Target, the YwqH-like family protein from Shouchella clausii: MNTDRLVLSLSTSVSNLEAAISSAESKIVDLETTEKEIEAEKPFFLSNAQFISARPIQTDGWMGGRAERHELLREKVVGDFSYAEDHIEQMLSDIRAKKTKLKNEITTMQNDILTKNALIDELNRQSR

Starting minibinder: MLELLKNLARIVRLIIKFPRIDDDIDKEEVKKKLEFYKNFAKHLIEEFGGSEDAEAILEEIEEVIEEVN

A model of the two together, with the target as the first chain:
């Protein structure tokens, strides 16, 4: 491969890496926005869960068999809160892991660009 | 209770963003989670009684989920 074709190949690779970095940065911004929005919902959700769990069963107008069905439904709702709390934490964990992965990929691509640009500069100096 | 239903609707809207942001997300798991939150809203209305506003929020959740399909 002659020097001109090698420089063109390296320059194309650098351009592709720059586009990939820009795409990864955009994804990190979107993930950070979503993470903040979930974090903002979490305290309201936890406060509402405590309120529901602490409330005594209302007894006016639905005593007896209805109270028993109400207790079973309340247990289902308590389970729903527990499941949702676990899911919210899992979403945050997944977002944070993906952000870390993207940041590591950006660092790798930035280092690749530095190496390739240095080689392009050396090849151009040699051709003068 | 109405505030909790609004909270669930906001969580549902956040969940649907994931497939748009991360191509690696298992879309079937997302659909299962959305179905869970829909049923959660139904359980809350059943437990604490419905209202016109509560049913409207449940309808909003259902509409958002249908848009994913």
């Amino acid at each position: 491969m002659n020097t001109d074709r090698l420089v063109l190949s390296l320059s194309t690779s650098v351009s592709n890496l720059e586009a990939a970095i820009s795409s990864a940065e955009s994804k990190i911004v979107d993930l950070e926005t979503t993470e903040k929005e979930i974090e903002a919902e979490k305290p309201f959700f936890l406060s509402n869960a405590q309120f529901i769990s602490a409330r005594p069963i209302q007894t006016d107008g639905w005593m007896g068999g209805r109270a028993e069905r109400h207790e079973l439904l309340r247990e289902k709702v308590v389970g729903d809160f527990s499941y949702a709390e676990d899911h919210i934490e899992q979403m945050l964990s997944d977002i944070r892991a993906k952000k870390t992965k993207l940041k590591n990929e950006i660092t790798t691509m930035q280092n690749d660009i530095l190496t390739k640009n240095a080689l392009i500069d050396e090849l151009n100096r040699q051709s003068r | 209770m109405l505030e909790l239903l609004k909270n669930l609707a906001r969580i549902v809207r956040l969940i649907i963003k994931f497939p748009r942001i991360d191509d690696d997300i298992d879309k079937e798991e997302v659909k299962k989670k959305l179905e869970f939150y829909k049923n959660f809203a139904k359980h809350l209305i059943e437990e604490f009684g419905g209202s016109e506003d509560a049913e409207a929020i449940l309808e909003e959740i259902e509409e958002v989920i249908e848009e994913v399909n």

All structures and binding outcomes here are computed predictions, not laboratory measurements.

## Candidate 1

With L4->T/I21->N, the binder is predicted to bind more weakly than the starting design, which remains the running best. In the binder's first helix, L4 lies against target F45, N48 and F81; threonine hydrogen-bonds to N48 and keeps F81 but gives up F45. At the helix's other end, N21 loses the hold that I21 has on target D30 and L31. Lost nonpolar contact at either end could explain the decline.

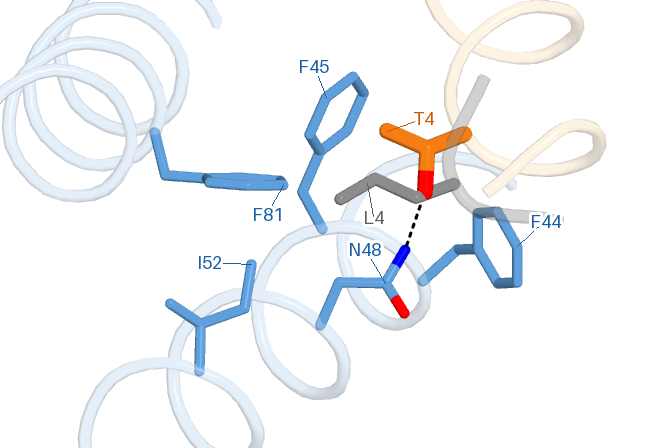
L4->T beside target F45, N48 and F81, with the old side chain gray, the new one orange and target residues blue. Dashes in these pictures mark polar contacts in a single prediction; only those that persist from model to model count as bonds in the text.

## Candidate 2

D22->T/Y37->F underperforms the running best in silico. In the binder's loop, T22 still touches target K98 but cannot form the aspartate's salt bridge. In its second helix, F37 stays against target A84 and H87 but lacks the hydroxyl to hydrogen-bond with H87. Each change removes a polar interaction, and either loss may be responsible.

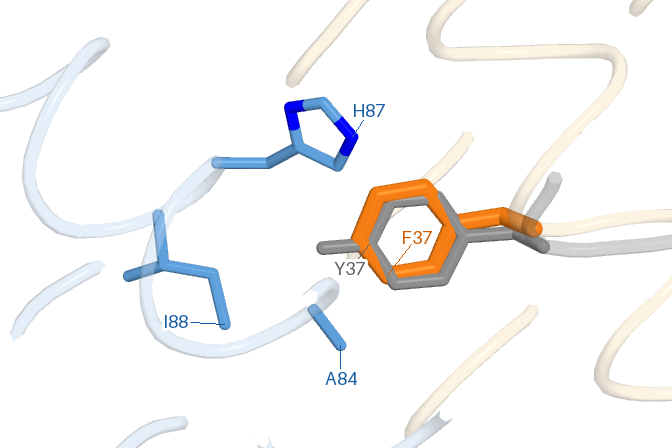
Y37->F with target A84, H87 and I88.

## Candidate 3

Predicted binding is weaker for L4->W/E46->F than for the running best. The binder's W4 reaches target F44 and I52 and hydrogen-bonds to N48, but leaves F45 and F81. In the second helix, F46 only grazes target L73, on which the glutamate rests. The larger rings may simply fit these sites less well.

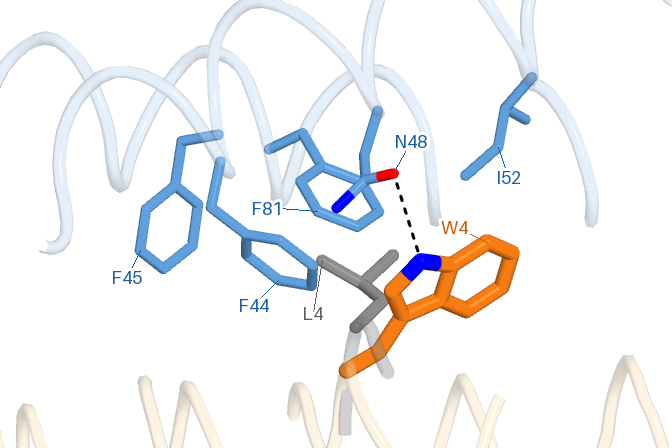
L4->W among target F44, F45, N48, I52 and F81.

## Candidate 4

D24->E/F48->E performs about level with the running best in silico and is not kept. The binder's longer E24 retains the salt bridge to target K98 and adds one to K101, while its E48 trades a glancing contact with target I52 for a salt bridge to R55. The added charge pairs bring no net gain, perhaps because water competes for them, or because binder F18 also shifts from target T34 and M91 toward L31 and D94.

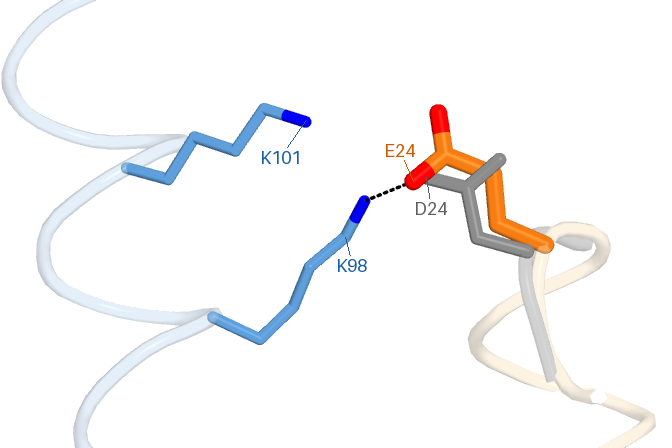
D24->E with target K98 and K101.

## Candidate 5

F18->L/E47->A outperforms the starting design in silico and becomes the running best. The binder's L18 keeps target T34, M91 and I95 while releasing I38. Its A47 only brushes target L73 and V77, whereas E47 hydrogen-bonds to H70 and lies along L73 and R74. Contacts are lost, so they do not readily explain the gain. Leucine may fit its largely nonpolar patch more easily, or alanine may stabilize the second helix.

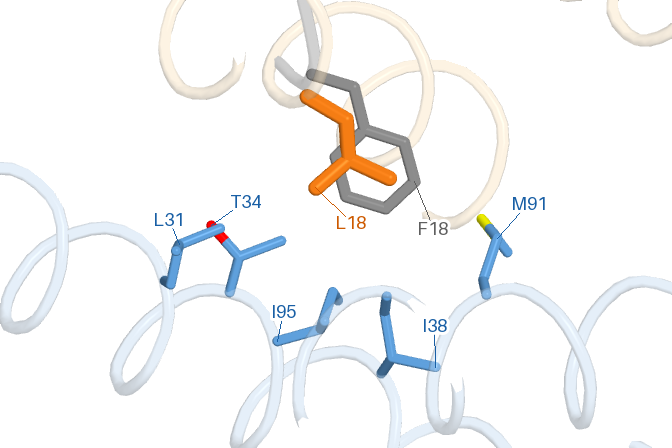
F18->L with target T34, I38, M91 and I95.

## Candidate 6

Adding N7->I/F36->K gives a design predicted to bind more tightly, and it takes over as the running best. The binder's N7 hydrogen-bonds to target E41 and the backbone of F45; isoleucine instead lies across F44, F45 and N48, a plausible match of hydrocarbon to aromatic surface. In the second helix, K36 keeps only target Y83, where phenylalanine also meets D80 and A84. The benefit cannot be assigned to either change alone.

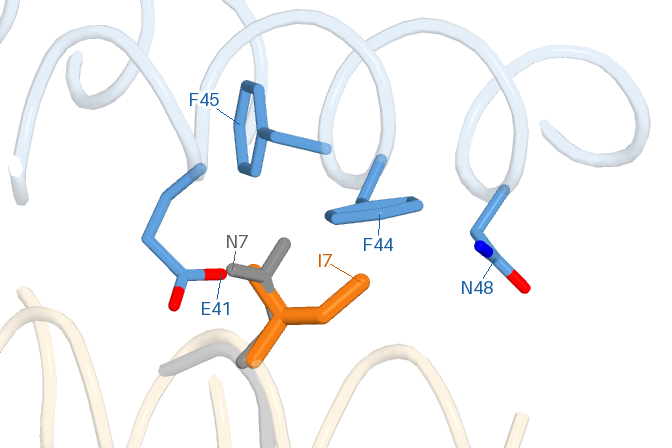
N7->I with target E41, F44, F45 and N48.

## Candidate 7

L8->M/E46->N underperforms the running best by a wide margin in silico. The binder's L8 rests on target F45, but methionine finds no stable partner. Binder position 46 loses only a faint touch on target L73. That makes the loss of leucine the likelier cause, though an unproven one, and new contacts from binder L4 and I11 do not compensate.

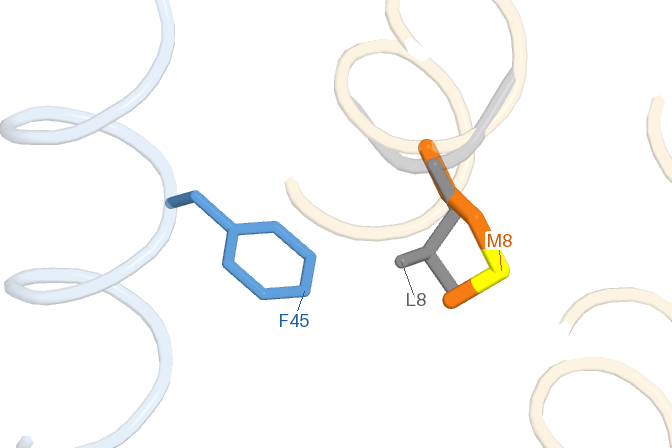
L8->M beside target F45.

## Candidate 8

Much weaker binding is predicted for L4->M/H43->M. In the running best, binder L4 touches target F45, while binder H43 leans on target K76 and hydrogen-bonds to D80. The candidate cannot be placed reliably on the target, so its contacts are unknown. Methionine cannot donate the histidine's hydrogen bond, which may contribute.

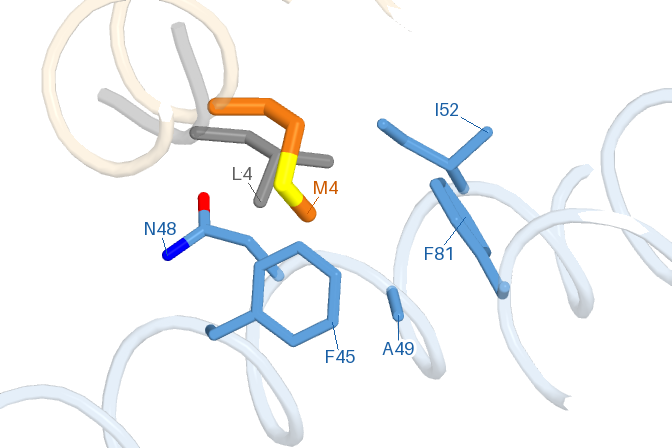
L4->M with target F45, N48, I52 and F81.

## Candidate 9

The pair I7->L/D22->Y underperforms the running best in silico. The binder's L7 keeps target F44 and F45 but exchanges N48 for E41. In the loop, Y22 lies against target L31 and K98, and the salt bridges to K98 from both binder positions 22 and 24 disappear. Losing that charge pairing seems the larger disturbance, although side-chain shape at position 7 may also matter.

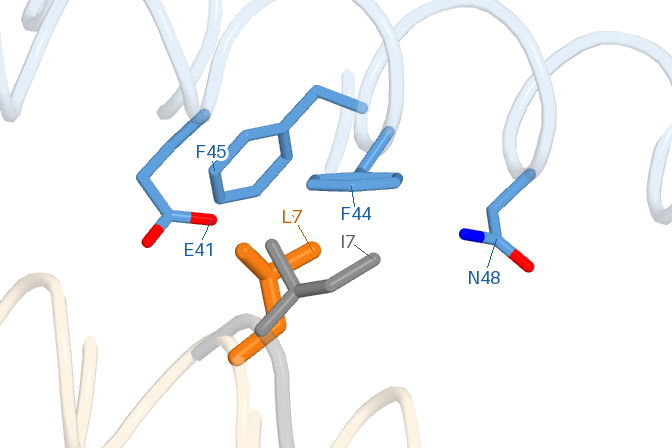
I7->L with target E41, F44, F45 and N48.

## Candidate 10

I15->L/D24->V is predicted to bind far more weakly than the running best. The binder's I15 spans target H87 and M91, whereas the differently branched leucine reaches only H87. In the loop, V24 loses the salt bridge to target K98 and makes no lasting contact in its place. Poorer helix packing, the missing charge or both could be responsible.

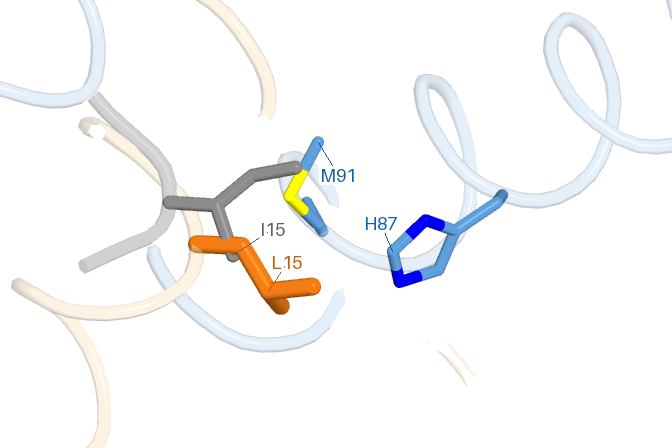
I15->L beside target H87 and M91.

## Candidate 11

K36->F/A47->E, which restores two starting residues, underperforms the running best in silico. Binder F36 regains target D80 and A84, and binder E47 recovers target R74 and the hydrogen bond to H70. The broader contact does not explain the decline. Because binder I7 and L18 remain, the comparison suggests that K36, A47 or both contribute something of their own.

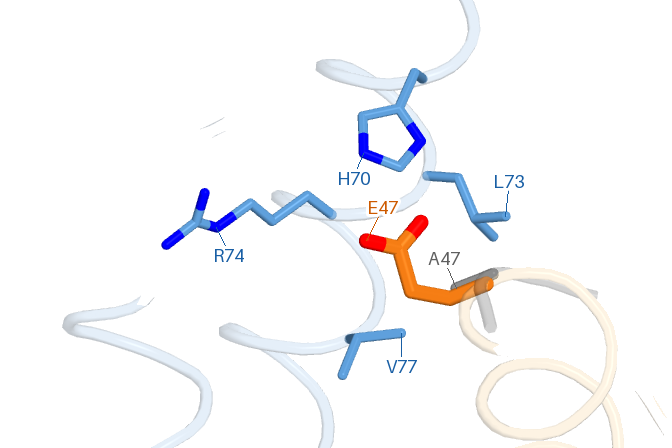
A47->E with target H70, L73, R74 and V77.

## Candidate 12

With L18->M/E46->F, predicted binding is weaker than for the running best. There, binder L18 touches target M91 and I95; methionine keeps only I95, and nearby binder I21 loses target K27. Binder F46 makes fuller contact with target L73 than glutamate does. Any benefit from that ring appears too small to offset looser packing near the end of the first helix.

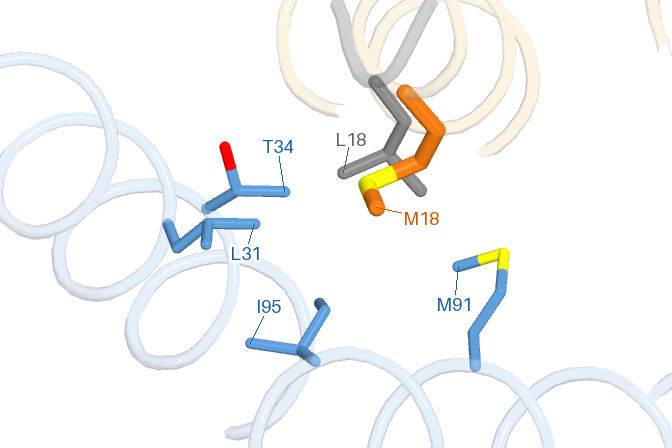
L18->M with target L31, T34, M91 and I95.

## Candidate 13

In silico, I25->E/A47->Q greatly underperforms the running best. Before the change, binder I25 in the loop has no persistent target contact, and binder A47 sits against target L73. No dependable pose emerges afterward, so contacts cannot explain the result. Glutamate may disturb the loop, or position 47 may prefer a small residue, which would also fit the results with E47.

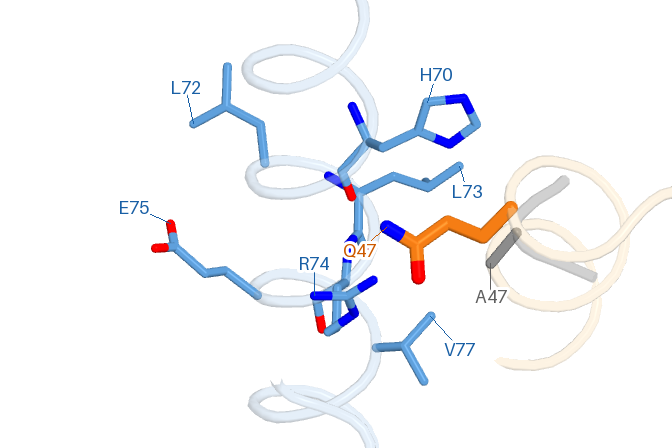
A47->Q, laid onto the earlier design's pose, with target H70, L73, R74 and V77.

## Candidate 14

The design carrying L14->K/K33->Y is predicted to bind much more weakly than the running best. Binder K14 keeps the leucine's contacts with target E37 and I38 and adds a salt bridge to E41. Binder Y33 touches target H87 as lysine does, but binder I15 loses that residue. These modest shifts hardly account for the size of the drop; partly burying a charge beside target I38 is one possible cost.

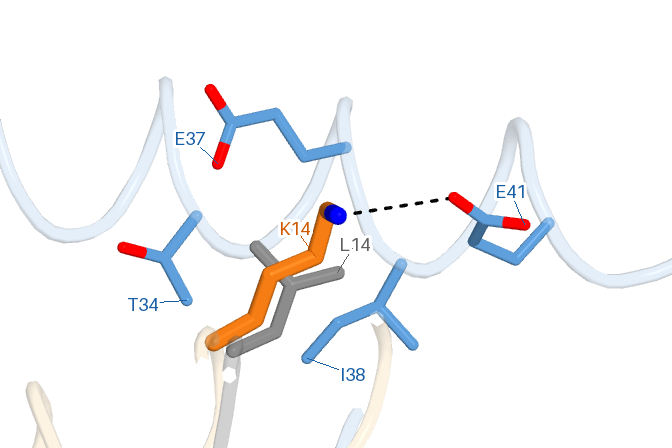
L14->K with target T34, E37, I38 and E41.

## Candidate 15

I15->E/I21->Y falls far below the running best in silico. The binder's E15 hydrogen-bonds to target H87 but leaves M91. Its Y21 stays on target K27 and L31 and hydrogen-bonds to D30, while neighboring binder D22 loses its packing against target K98. The new hydrogen bonds may not repay the cost of placing a carboxylate where isoleucine covers nonpolar surface.

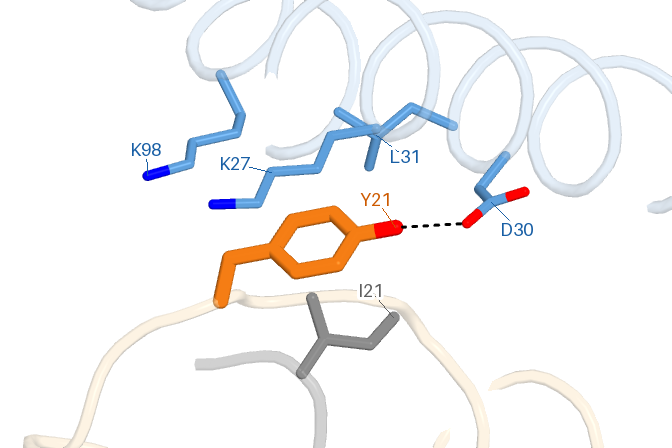
I21->Y, with the old binder laid onto the new pose, beside target K27, D30, L31 and K98.

## Candidate 16

Weaker binding than the running best is predicted for Y37->M/E55->L. The binder's Y37 lies against target A84 and H87 and hydrogen-bonds to the latter, whereas methionine only skims H87 and I88. Binder I15 also loses target H87. Position 55, in the binder's third helix, makes no consistent target contact with either side chain, so the missing tyrosine is the more likely cause.

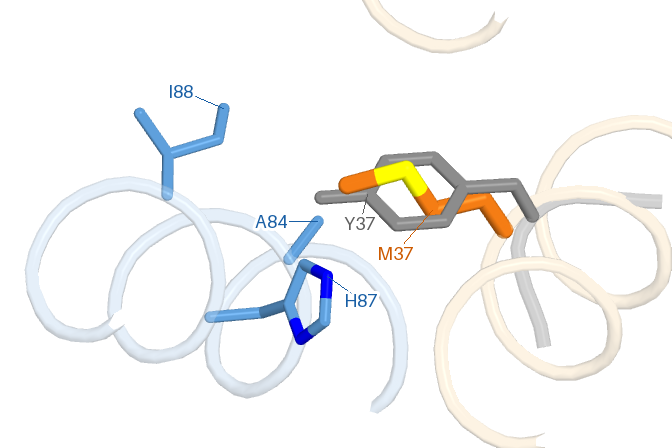
Y37->M with target A84, H87 and I88.

## Candidate 17

L18->A/I21->L underperforms the running best heavily in silico. Alanine at binder position 18 no longer reaches target M91 and I95, while binder L21 meets target K27, D30 and L31 just as isoleucine does. Binder D22 also loses its packing on target K98. The uncovered nonpolar patch is the most plausible source of the drop.

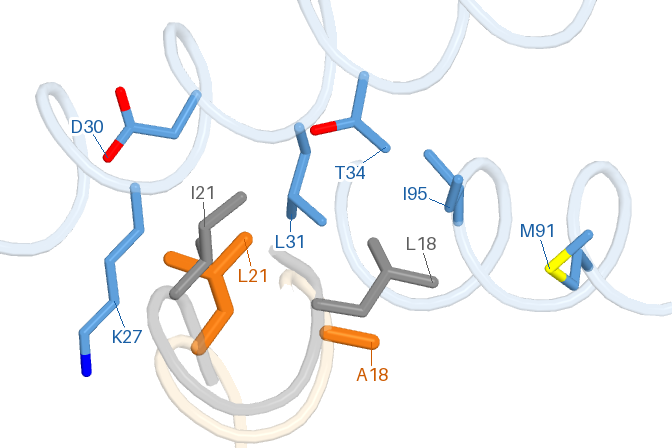
L18->A/I21->L with target K27, D30, L31, T34, M91 and I95.

## The resulting design

The overall best is candidate 6, which carries N7->I/F18->L/F36->K/E47->A. It is predicted to bind more tightly than the starting design, and its interface is modelled with confidence.

Final sequence: MLELLKILARIVRLIIKLPRIDDDIDKEEVKKKLEKYKNFAKHLIEAFGGSEDAEAILEEIEEVIEEVN

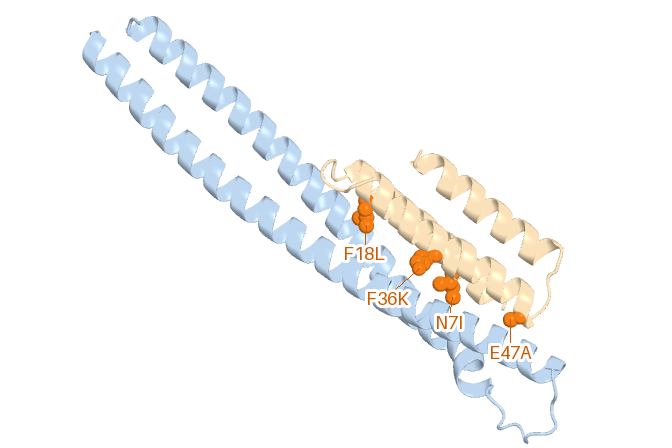
The whole final complex, with the target pale blue, the binder pale orange and side chains that differ from the start as orange spheres.

## What this target wants

The predictions favor a binder that lays two helices along the target's helical surface, with medium-sized aliphatic side chains lining the first. Binder L4, I7 and L8 gather around target F45. Further along, binder L14 covers target I38, binder I15 and L18 share the patch formed by target H87, M91 and I95, and binder I21 meets target L31. Every candidate changes two residues, so preferences at individual positions remain inferences.

Beside this strip, the favored design pairs charges: binder R10 and K17, neither of them varied, with target E41 and E37, and acidic loop residues 22 and 24 with target K98. In the second helix, the predictions favor side chains that both pack and hydrogen-bond, with binder Y37 at target H87 and binder H43 at target K76 and D80. Binder F40, also never varied, sets an aromatic ring against target F45, F81 and A84. Binder K36 and A47 together are preferred to the starting phenylalanine and glutamate, despite touching less of the target.

The predictions argue against removing the loop's negative charges, replacing binder Y37, shrinking L18 to alanine, or putting charges at positions 14 and 15. Every candidate that introduces methionine or an aromatic residue also fares worse, though always alongside another change. Extra salt bridges and hydrogen bonds do not reliably improve predicted binding; the predictions favor closely fitting aliphatic side chains, with the polar links to target K98, H87 and D80 preserved.